The target is the prophage CP4-57 regulatory protein AlpA from Vibrionaceae.

Target sequence: MFLSSPQSSLLRSAQAASVLGVSKATLYKHIQMGILPASIKMGPGSVAWLESELDAVISARIAGYSESDIKELVSQITAQRKLSFKEAK

Starting nanobody, numbered sequentially along its chain: QVQLVESGGGSVQAGGSLRLSCAASGSIPRILEAGWFRQAPGKEREGVAALYSSDGSTYYANSVKGRFTVSLDNAKNTVYLQMNSLKPEDTALYYCAALILGPPSSSGDFLREYWGQGTQVTVSA

Predicted structure:
Amino acid sequence: MFLSSPQSSLLRSAQAASVLGVSKATLYKHIQMGILPASIKMGPGSVAWLESELDAVISARIAGYSESDIKELVSQITAQRKLSFKEAK
Amino acid sequence: QVQLVESGGGSVQAGGSLRLSCAASGSIPRILEAGWFRQAPGKEREGVAALYSSDGSTYYANSVKGRFTVSLDNAKNTVYLQMNSLKPEDTALYYCAALILGPPSSSGDFLREYWGQGTQVTVSA
């Protein structure tokens, strides 16, 4: 991100599943399929999802992205984590 | 091709108000993040205000809190900066920037950062 603003809301698995309208089992299955972004480690045994990233995927589905486009978007979201989010202040 | 087009800059006396607009052209599914930066002569560019569209959360530089308001109209793909109680130290070139989700059907670049060319704001004492 071009701004040094706080990250969007961090969601636990139940919240992430609820935002997406799926079960927790489906959440993890879709991550395995590469059509949802993986969680972020928050510490030992603790993970979270960024609401902004889930919003991007939801918005892409509403816009009519194919499954292959969704997989590519998820790949780009994951790559941007390493480049953009390292500039936390 | 997406372009950000800024407008609303100009000259105003201290205490006045201006509203900057930044319209994104083209077919855009969603502006994901948006914000305003400014650069005064001889100074580094600084973030002024930002917004995440996912939850509506905002950020403001301490120097503008309570005076400036950032907003986003997704239906118009337009980002606004309402600037009230302007001070001479607000004089700068103001840039909008946005992280934009690309449309379907194109292969490739679905997540891109765009910058406007800037609009001048001048506040006289």

All structures and binding outcomes here are computed rather than measured.

Round 1 makes the substitutions S54G+F110L, and the starting design is predicted to be by far the better binder of the two. The binder's Phe110, in CDR3, lies against target Tyr65, Asp69, Glu72, Leu73 and Gln76, while its Ser54, in CDR2, rests on target Glu51, Ser52 and Asp55. The variant has no reliable pose, perhaps because both patches lose side-chain surface at once.

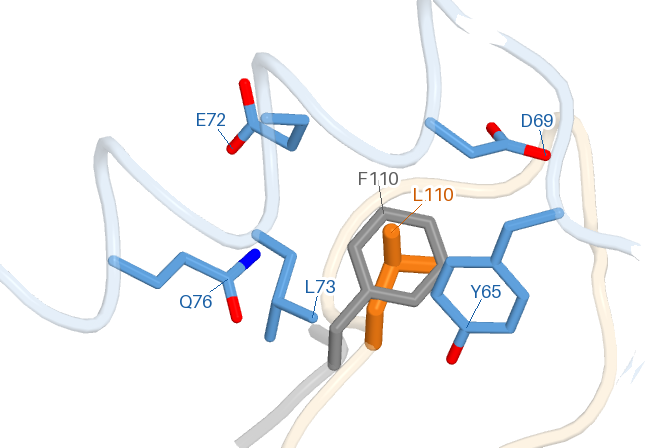
F110L beside target Tyr65, Asp69, Glu72, Leu73 and Gln76, with the old side chain gray, the new one orange and target residues blue. Dashes in these pictures mark polar contacts in a single prediction; a bond that most other predictions lack is treated as absent in the text.

Round 2 brings P104V+F110I, and predicted binding deteriorates sharply, with no dependable pose. The binder's Pro104 normally covers target Ala63, Gly64 and Tyr65. Valine removes a constraint on the loop, and isoleucine is a poor copy of a flat ring, so either could be responsible.

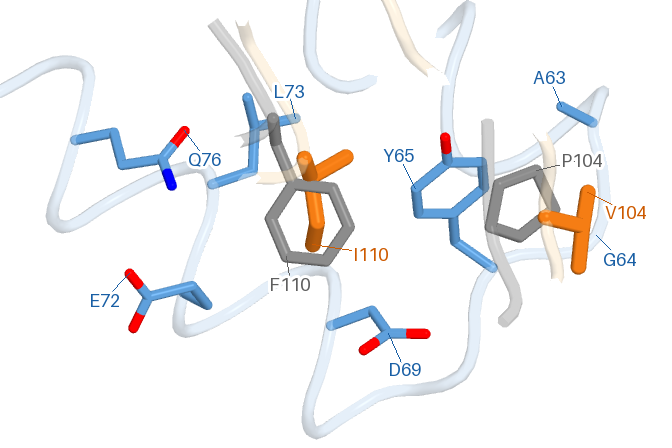
F110I and P104V near target Ala63, Tyr65, Leu73 and Gln76.

The round 3 variant, S54R+Y59A, is predicted to bind less avidly than the starting design. The new arginine forms salt bridges with target Glu51 and Asp55, but the binder's Arg30, in CDR1, loses its own bridge to that aspartate and its hydrogen bond to target Ser59. Alanine also gives up the tyrosine's contact with target Pro6. A new charge pair may be worth little when it displaces an existing one.

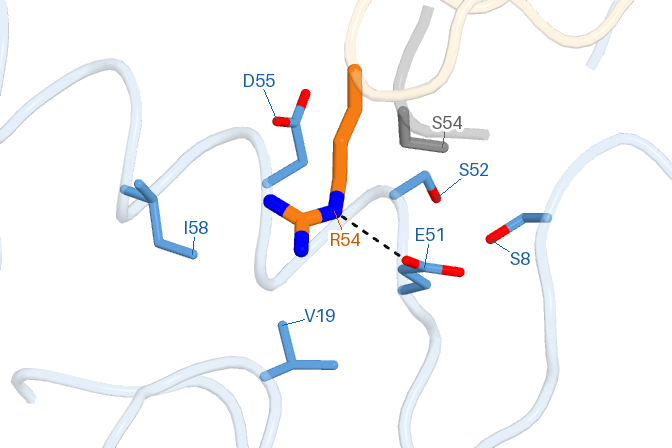
S54R near target Glu51, Ser52 and Asp55.

In round 4, the binder with G102I+P104L is predicted to fall far short of the starting design. Its Gly102 ordinarily makes a backbone hydrogen bond to target Tyr65, which Pro104 also touches. No convincing pose emerges, possibly because replacing both glycine and proline reshapes this stretch of CDR3.

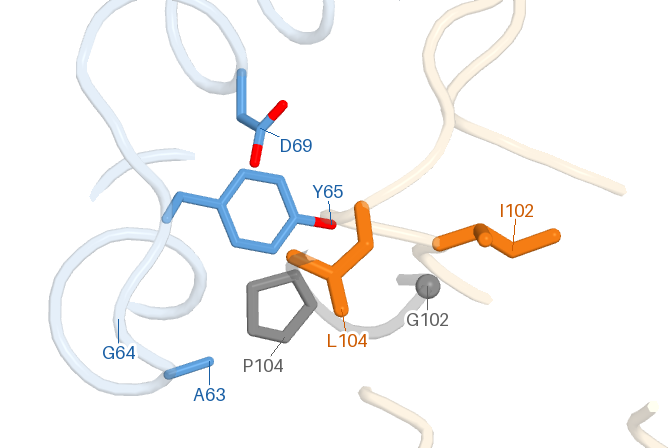
P104L and G102I overlaid on the earlier design's pose, near target Ala63, Gly64 and Tyr65.

Introduced in round 5, L32E+L101G produces a large loss in predicted binding and leaves the pose uncertain. The binder's Leu32 sits on target Ala56, and its Leu101 fits among target Ser59, Ala60, Tyr65 and Leu73. Glutamate brings charge to a nonpolar contact, and glycine would leave a hole in a largely hydrophobic patch.

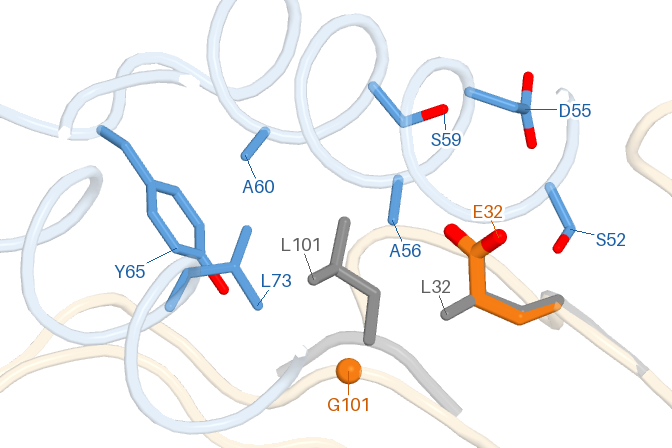
L101G and L32E overlaid on the earlier design's pose, near target Ala56, Ala60, Tyr65 and Leu73.

Round 6 tries I28V+S107R, and neither the variant nor the starting design is the better predicted binder. These positions make no lasting target contact before or after. A few CDR1 contacts fade without evident cost, and the starting design stays.

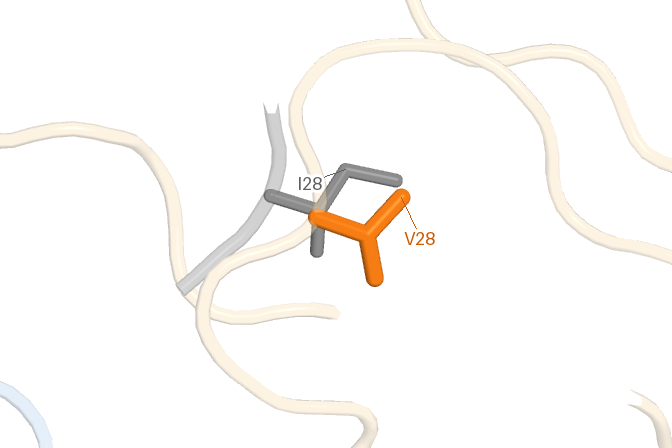
I28V, with no target residue close enough to be drawn.

After G35K+Y52H+L99I+S105D in round 7, modelled binding drops steeply and no pose is trustworthy. Of these binder residues, only Tyr52 has substantial contacts, lying along target Pro6, Gln7 and Ser8 and hydrogen bonding to the Pro6 backbone. Histidine may not reach as far, and lysine may crowd target Phe2, but the four effects cannot be separated.

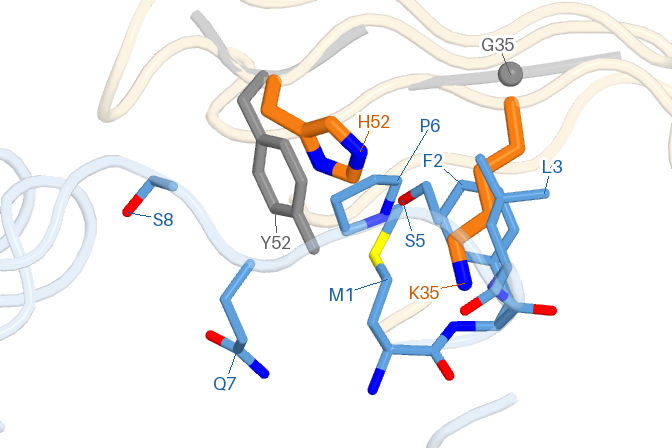
Y52H and G35K overlaid on the earlier design's pose, near target Phe2, Pro6, Gln7 and Ser8.

The round 8 variant, G102R+E113K, is expected to bind about as well as the starting design, which is retained. The binder's Arg102 keeps the backbone hydrogen bond to target Tyr65, so glycine is not essential there. Lys113 loses the glutamate's hold on target Phe2, while the binder's Glu33 picks up contact with that residue and may compensate.

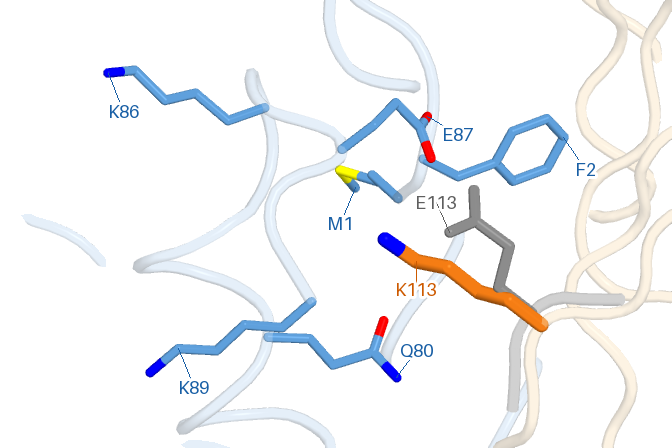
E113K near target Met1, Phe2 and Glu87.

In round 9, the binder with E33Q+D55N+S57D+E113D is predicted to outbind the starting design. The binder's Asp55 sat close to the like charge of target Glu51. Asparagine hydrogen bonds to that glutamate and still bonds to target Ser9, plausibly turning repulsion into attraction. The binder's Gln33 adds a hydrogen bond to the backbone of target Phe2, Asp113 moves onto target Met1, and Asp57 only grazes the target. The credit cannot be divided, and all four carry forward in the best design so far.

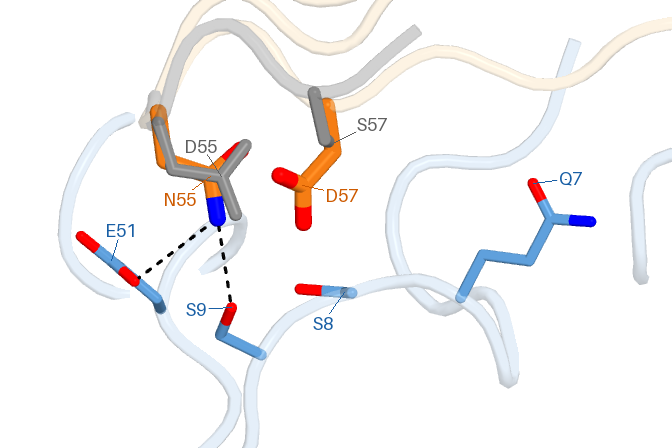
D55N and S57D near target Gln7, Ser8, Ser9 and Glu51.

Added to that design in round 10, S54G+L99W produces a loss in predicted binding. In CDR3, Trp99 trades the leucine's contact with target Leu3 for one with Phe2 and a hydrogen bond to Gln80. The binder's Gly54 keeps almost none of the serine's packing, and the pose shifts at the expense of several CDR1 contacts. Either substitution, or their combination, may be the cause.

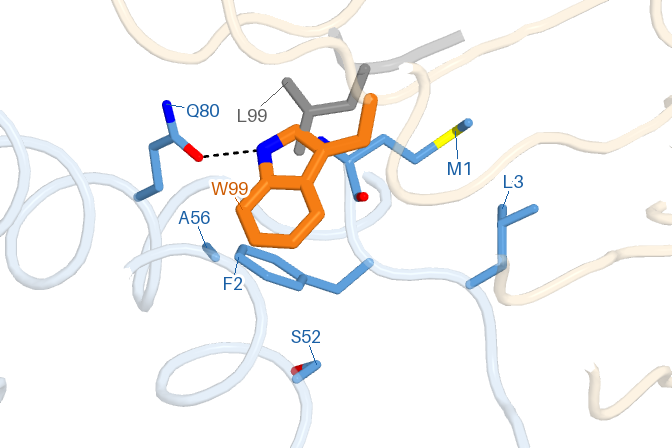
L99W near target Phe2, Leu3 and Gln80.

Round 11 tests R30H+A50V+L101V+F110H, and the best design so far is by a wide margin the better predicted binder. Histidine is unlikely to sustain the salt bridge from the binder's Arg30 to target Asp55. Both large CDR3 side chains also shrink, which probably loosens their grip on target Tyr65 and Leu73. The variant finds no credible pose.

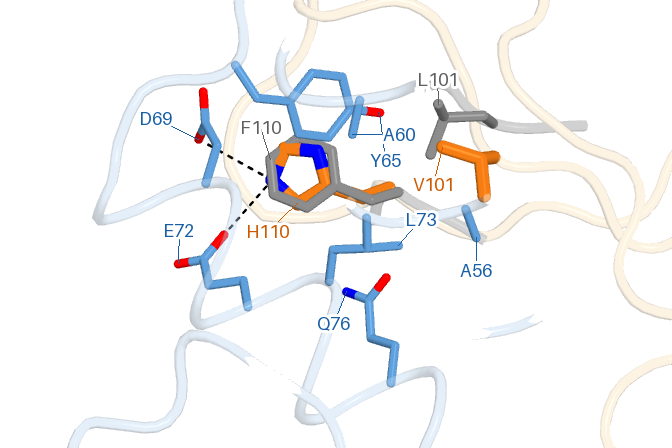
F110H and L101V near target Ala60, Tyr65, Leu73 and Gln76.

With A97I+L101G+G102A+S106D in round 12, predicted binding deteriorates greatly, and the pose is unresolved. Isoleucine enlarges a small binder residue touching target Met1. Since position 102 has already accepted arginine, the missing Leu101 side chain, as in round 5, is a likelier culprit than the new alanine.

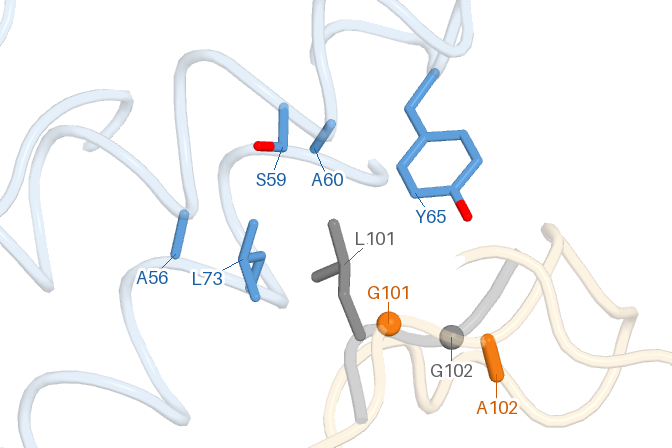
L101G and G102A near target Ser59, Ala60, Tyr65 and Leu73.

The round 13 variant, L99W+G108R, is predicted to bind more avidly than the best design so far, and replaces it. The binder's Gly108 offered only a backbone hydrogen bond to target Gln76. Arginine keeps this and adds a salt bridge to target Asp69, a hydrogen bond to the Ser68 backbone and packing on Glu72, a good match for an acidic helix surface. Trp99 again reaches target Phe2 and Gln80 as the pose shifts. Its presence in round 10 suggests that the arginine matters here, though neither substitution is tested alone.

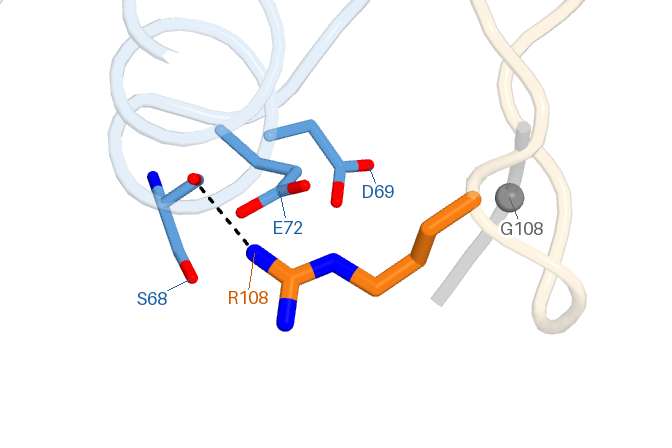
G108R beside target Ser68, Asp69 and Glu72.

In round 14, the binder with P29L+D57S is predicted to outperform that design and becomes the best design so far. Leu29, in CDR1, rests on target Ala63 as proline did. The restored Ser57 gives up a hydrogen bond that the aspartate had come to make with target Ser9, while the binder's Gln33 gains one to target Ser52. These contacts do not clearly explain the gain, although removing a negative charge near an acidic patch may help.

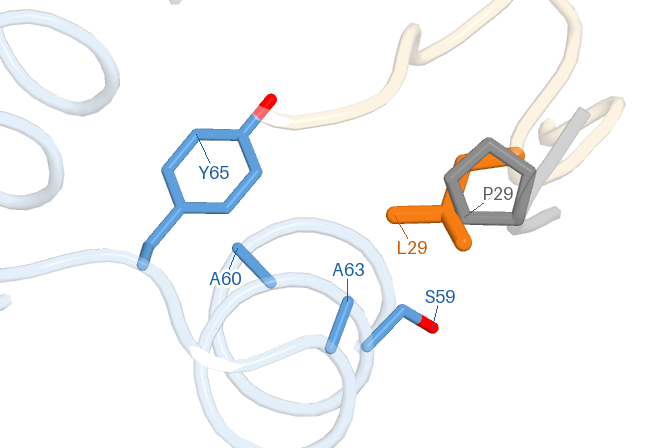
P29L near target Ser59, Ala60, Ala63 and Tyr65.

Introduced in round 15, S57A+P103W+P104L+F110V produces a large loss in modelled binding. The binder's Trp103 reaches target Ala63 and Leu104 adds contact with target Asp69, but Val110 merely brushes the surface that phenylalanine covered and loses the backbone bond to target Gln76. New peripheral contacts apparently cannot offset that gap, and removing two prolines may also loosen the loop.

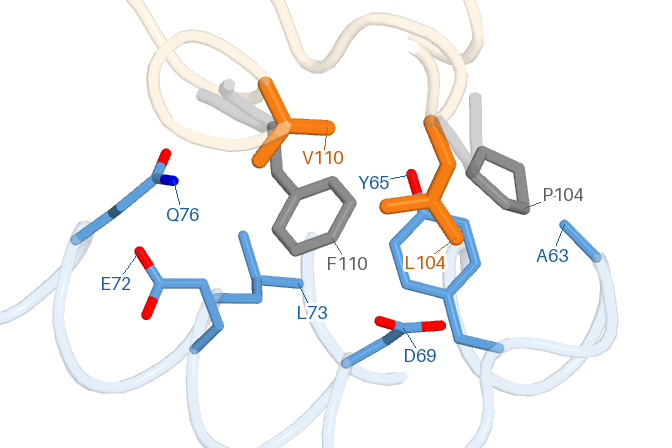
F110V and P104L near target Tyr65, Asp69, Leu73 and Gln76.

Round 16 makes S54Y+R112L, and the best design so far remains the better predicted binder. The binder's Tyr54 spreads over target Glu51, Ser52 and Asp55 but lacks the serine's backbone hydrogen bond to that aspartate, and its neighbour Asn55 stops packing on target Glu51. Position 112 hardly meets the target with either side chain. Together with round 3, this hints that bulk is unwelcome at position 54.

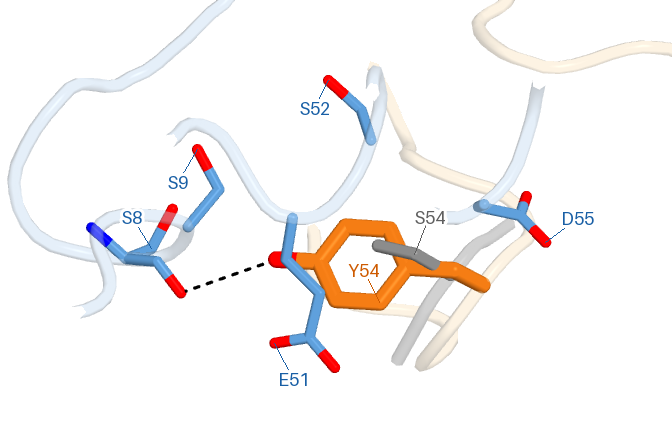
S54Y near target Glu51, Ser52 and Asp55.

After S54G+I100V in round 17, predicted binding remains comparable, and the variant is not adopted. The binder's position 100 has no steady contact either way. Gly54 loses most of the serine's contacts, but the binder's Ser53 and Asn55 make new hydrogen bonds to target Asp55 and Glu51, respectively. Glycine thus seems tolerable here, so it may not have driven the losses in rounds 1 and 10.

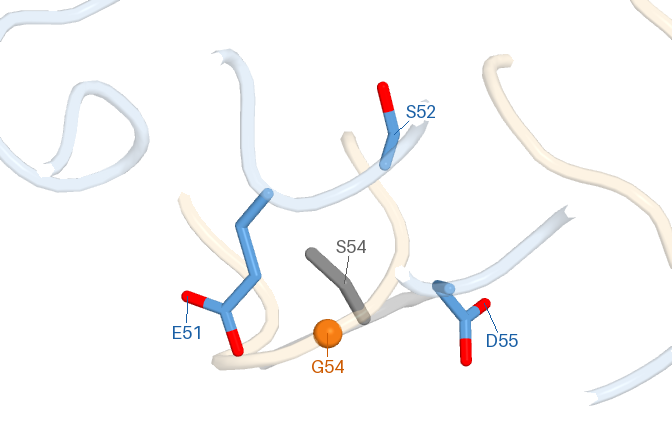
S54G near target Glu51, Ser52 and Asp55.

The round 18 variant, L101Y+R108G, is expected to bind far less avidly than the best design so far and has no reliable pose. Glycine removes the arginine's links to target Ser68, Asp69 and Glu72. Earlier designs docked with glycine there, however, so the tyrosine is also suspect, being perhaps too large for the space between target Ala56, Ala60 and Leu73.

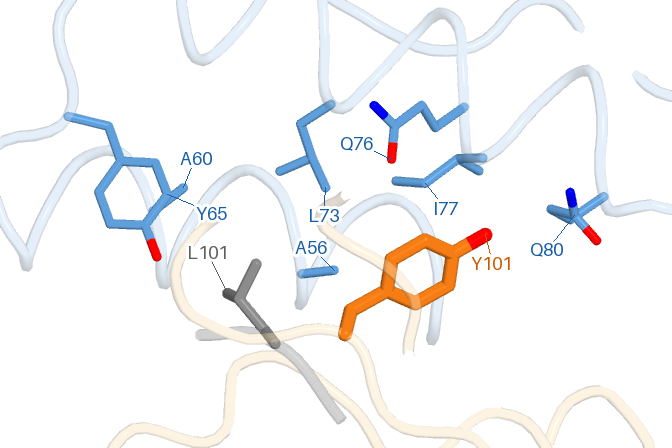
L101Y near target Ala56, Ala60, Tyr65 and Leu73.

In round 19, the binder with L101I+F110L is predicted to underperform the best design so far by a large margin. Ile101 touches target Tyr65 but leaves Ser59 and Ala60, and Leu110 keeps most of the ring's contacts except target Asp69. The binder's Tyr52 also loses its hydrogen bonds to the backbone of target Leu3 and Ser4. Such modest changes only partly explain the drop, which suggests that exact shape matters as well as hydrophobicity.

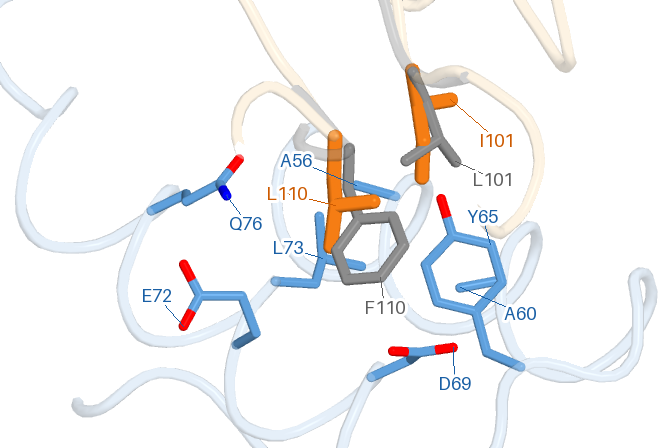
F110L and L101I near target Ala56, Ala60, Tyr65, Asp69 and Leu73.

The best design overall comes from round 14. It carries P29L+E33Q+D55N+L99W+G108R+E113D, has a confidently modelled interface, and is predicted to bind far better than the starting design.

Final sequence: QVQLVESGGGSVQAGGSLRLSCAASGSILRILQAGWFRQAPGKEREGVAALYSSNGSTYYANSVKGRFTVSLDNAKNTVYLQMNSLKPEDTALYYCAAWILGPPSSSRDFLRDYWGQGTQVTVSA

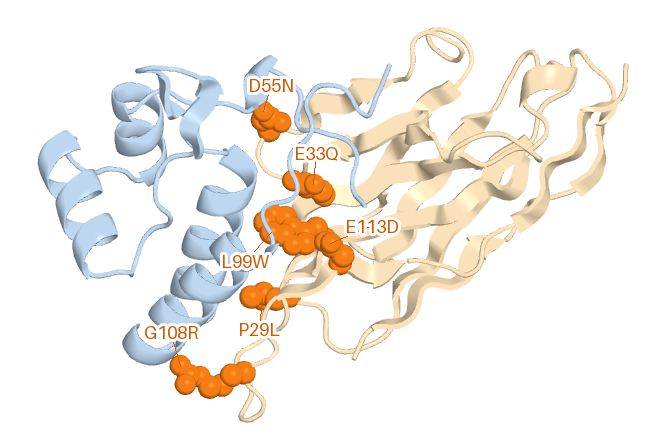
The final complex, with the target pale blue, the binder pale orange and side chains that differ from the start as orange spheres.

The predictions favor a binder that fills the target surface around Ala56, Ala60, Tyr65 and Leu73 with leucine at position 101 and phenylalanine at 110. Every variant altering either fares far worse, although always alongside other substitutions. Backbone hydrogen bonds from CDR3 to target Tyr65, Gln76 and Gln80 support this core, with the binder's Pro104 and Leu111 packing beside it.

Around the core, the predictions favor partners for the target's acidic residues: arginine at binder position 30 for Asp55, arginine at 108 for Asp69, and neutral asparagine at 55 for Glu51. The best design also uses binder Trp99 to reach target Gln80, and Phe37 and Tyr52 to hold the target's N-terminal tail. The changes to avoid appear to be bulky residues at binder position 54, negative charge facing target Glu51, and even conservative replacements for the binder's Leu101 and Phe110.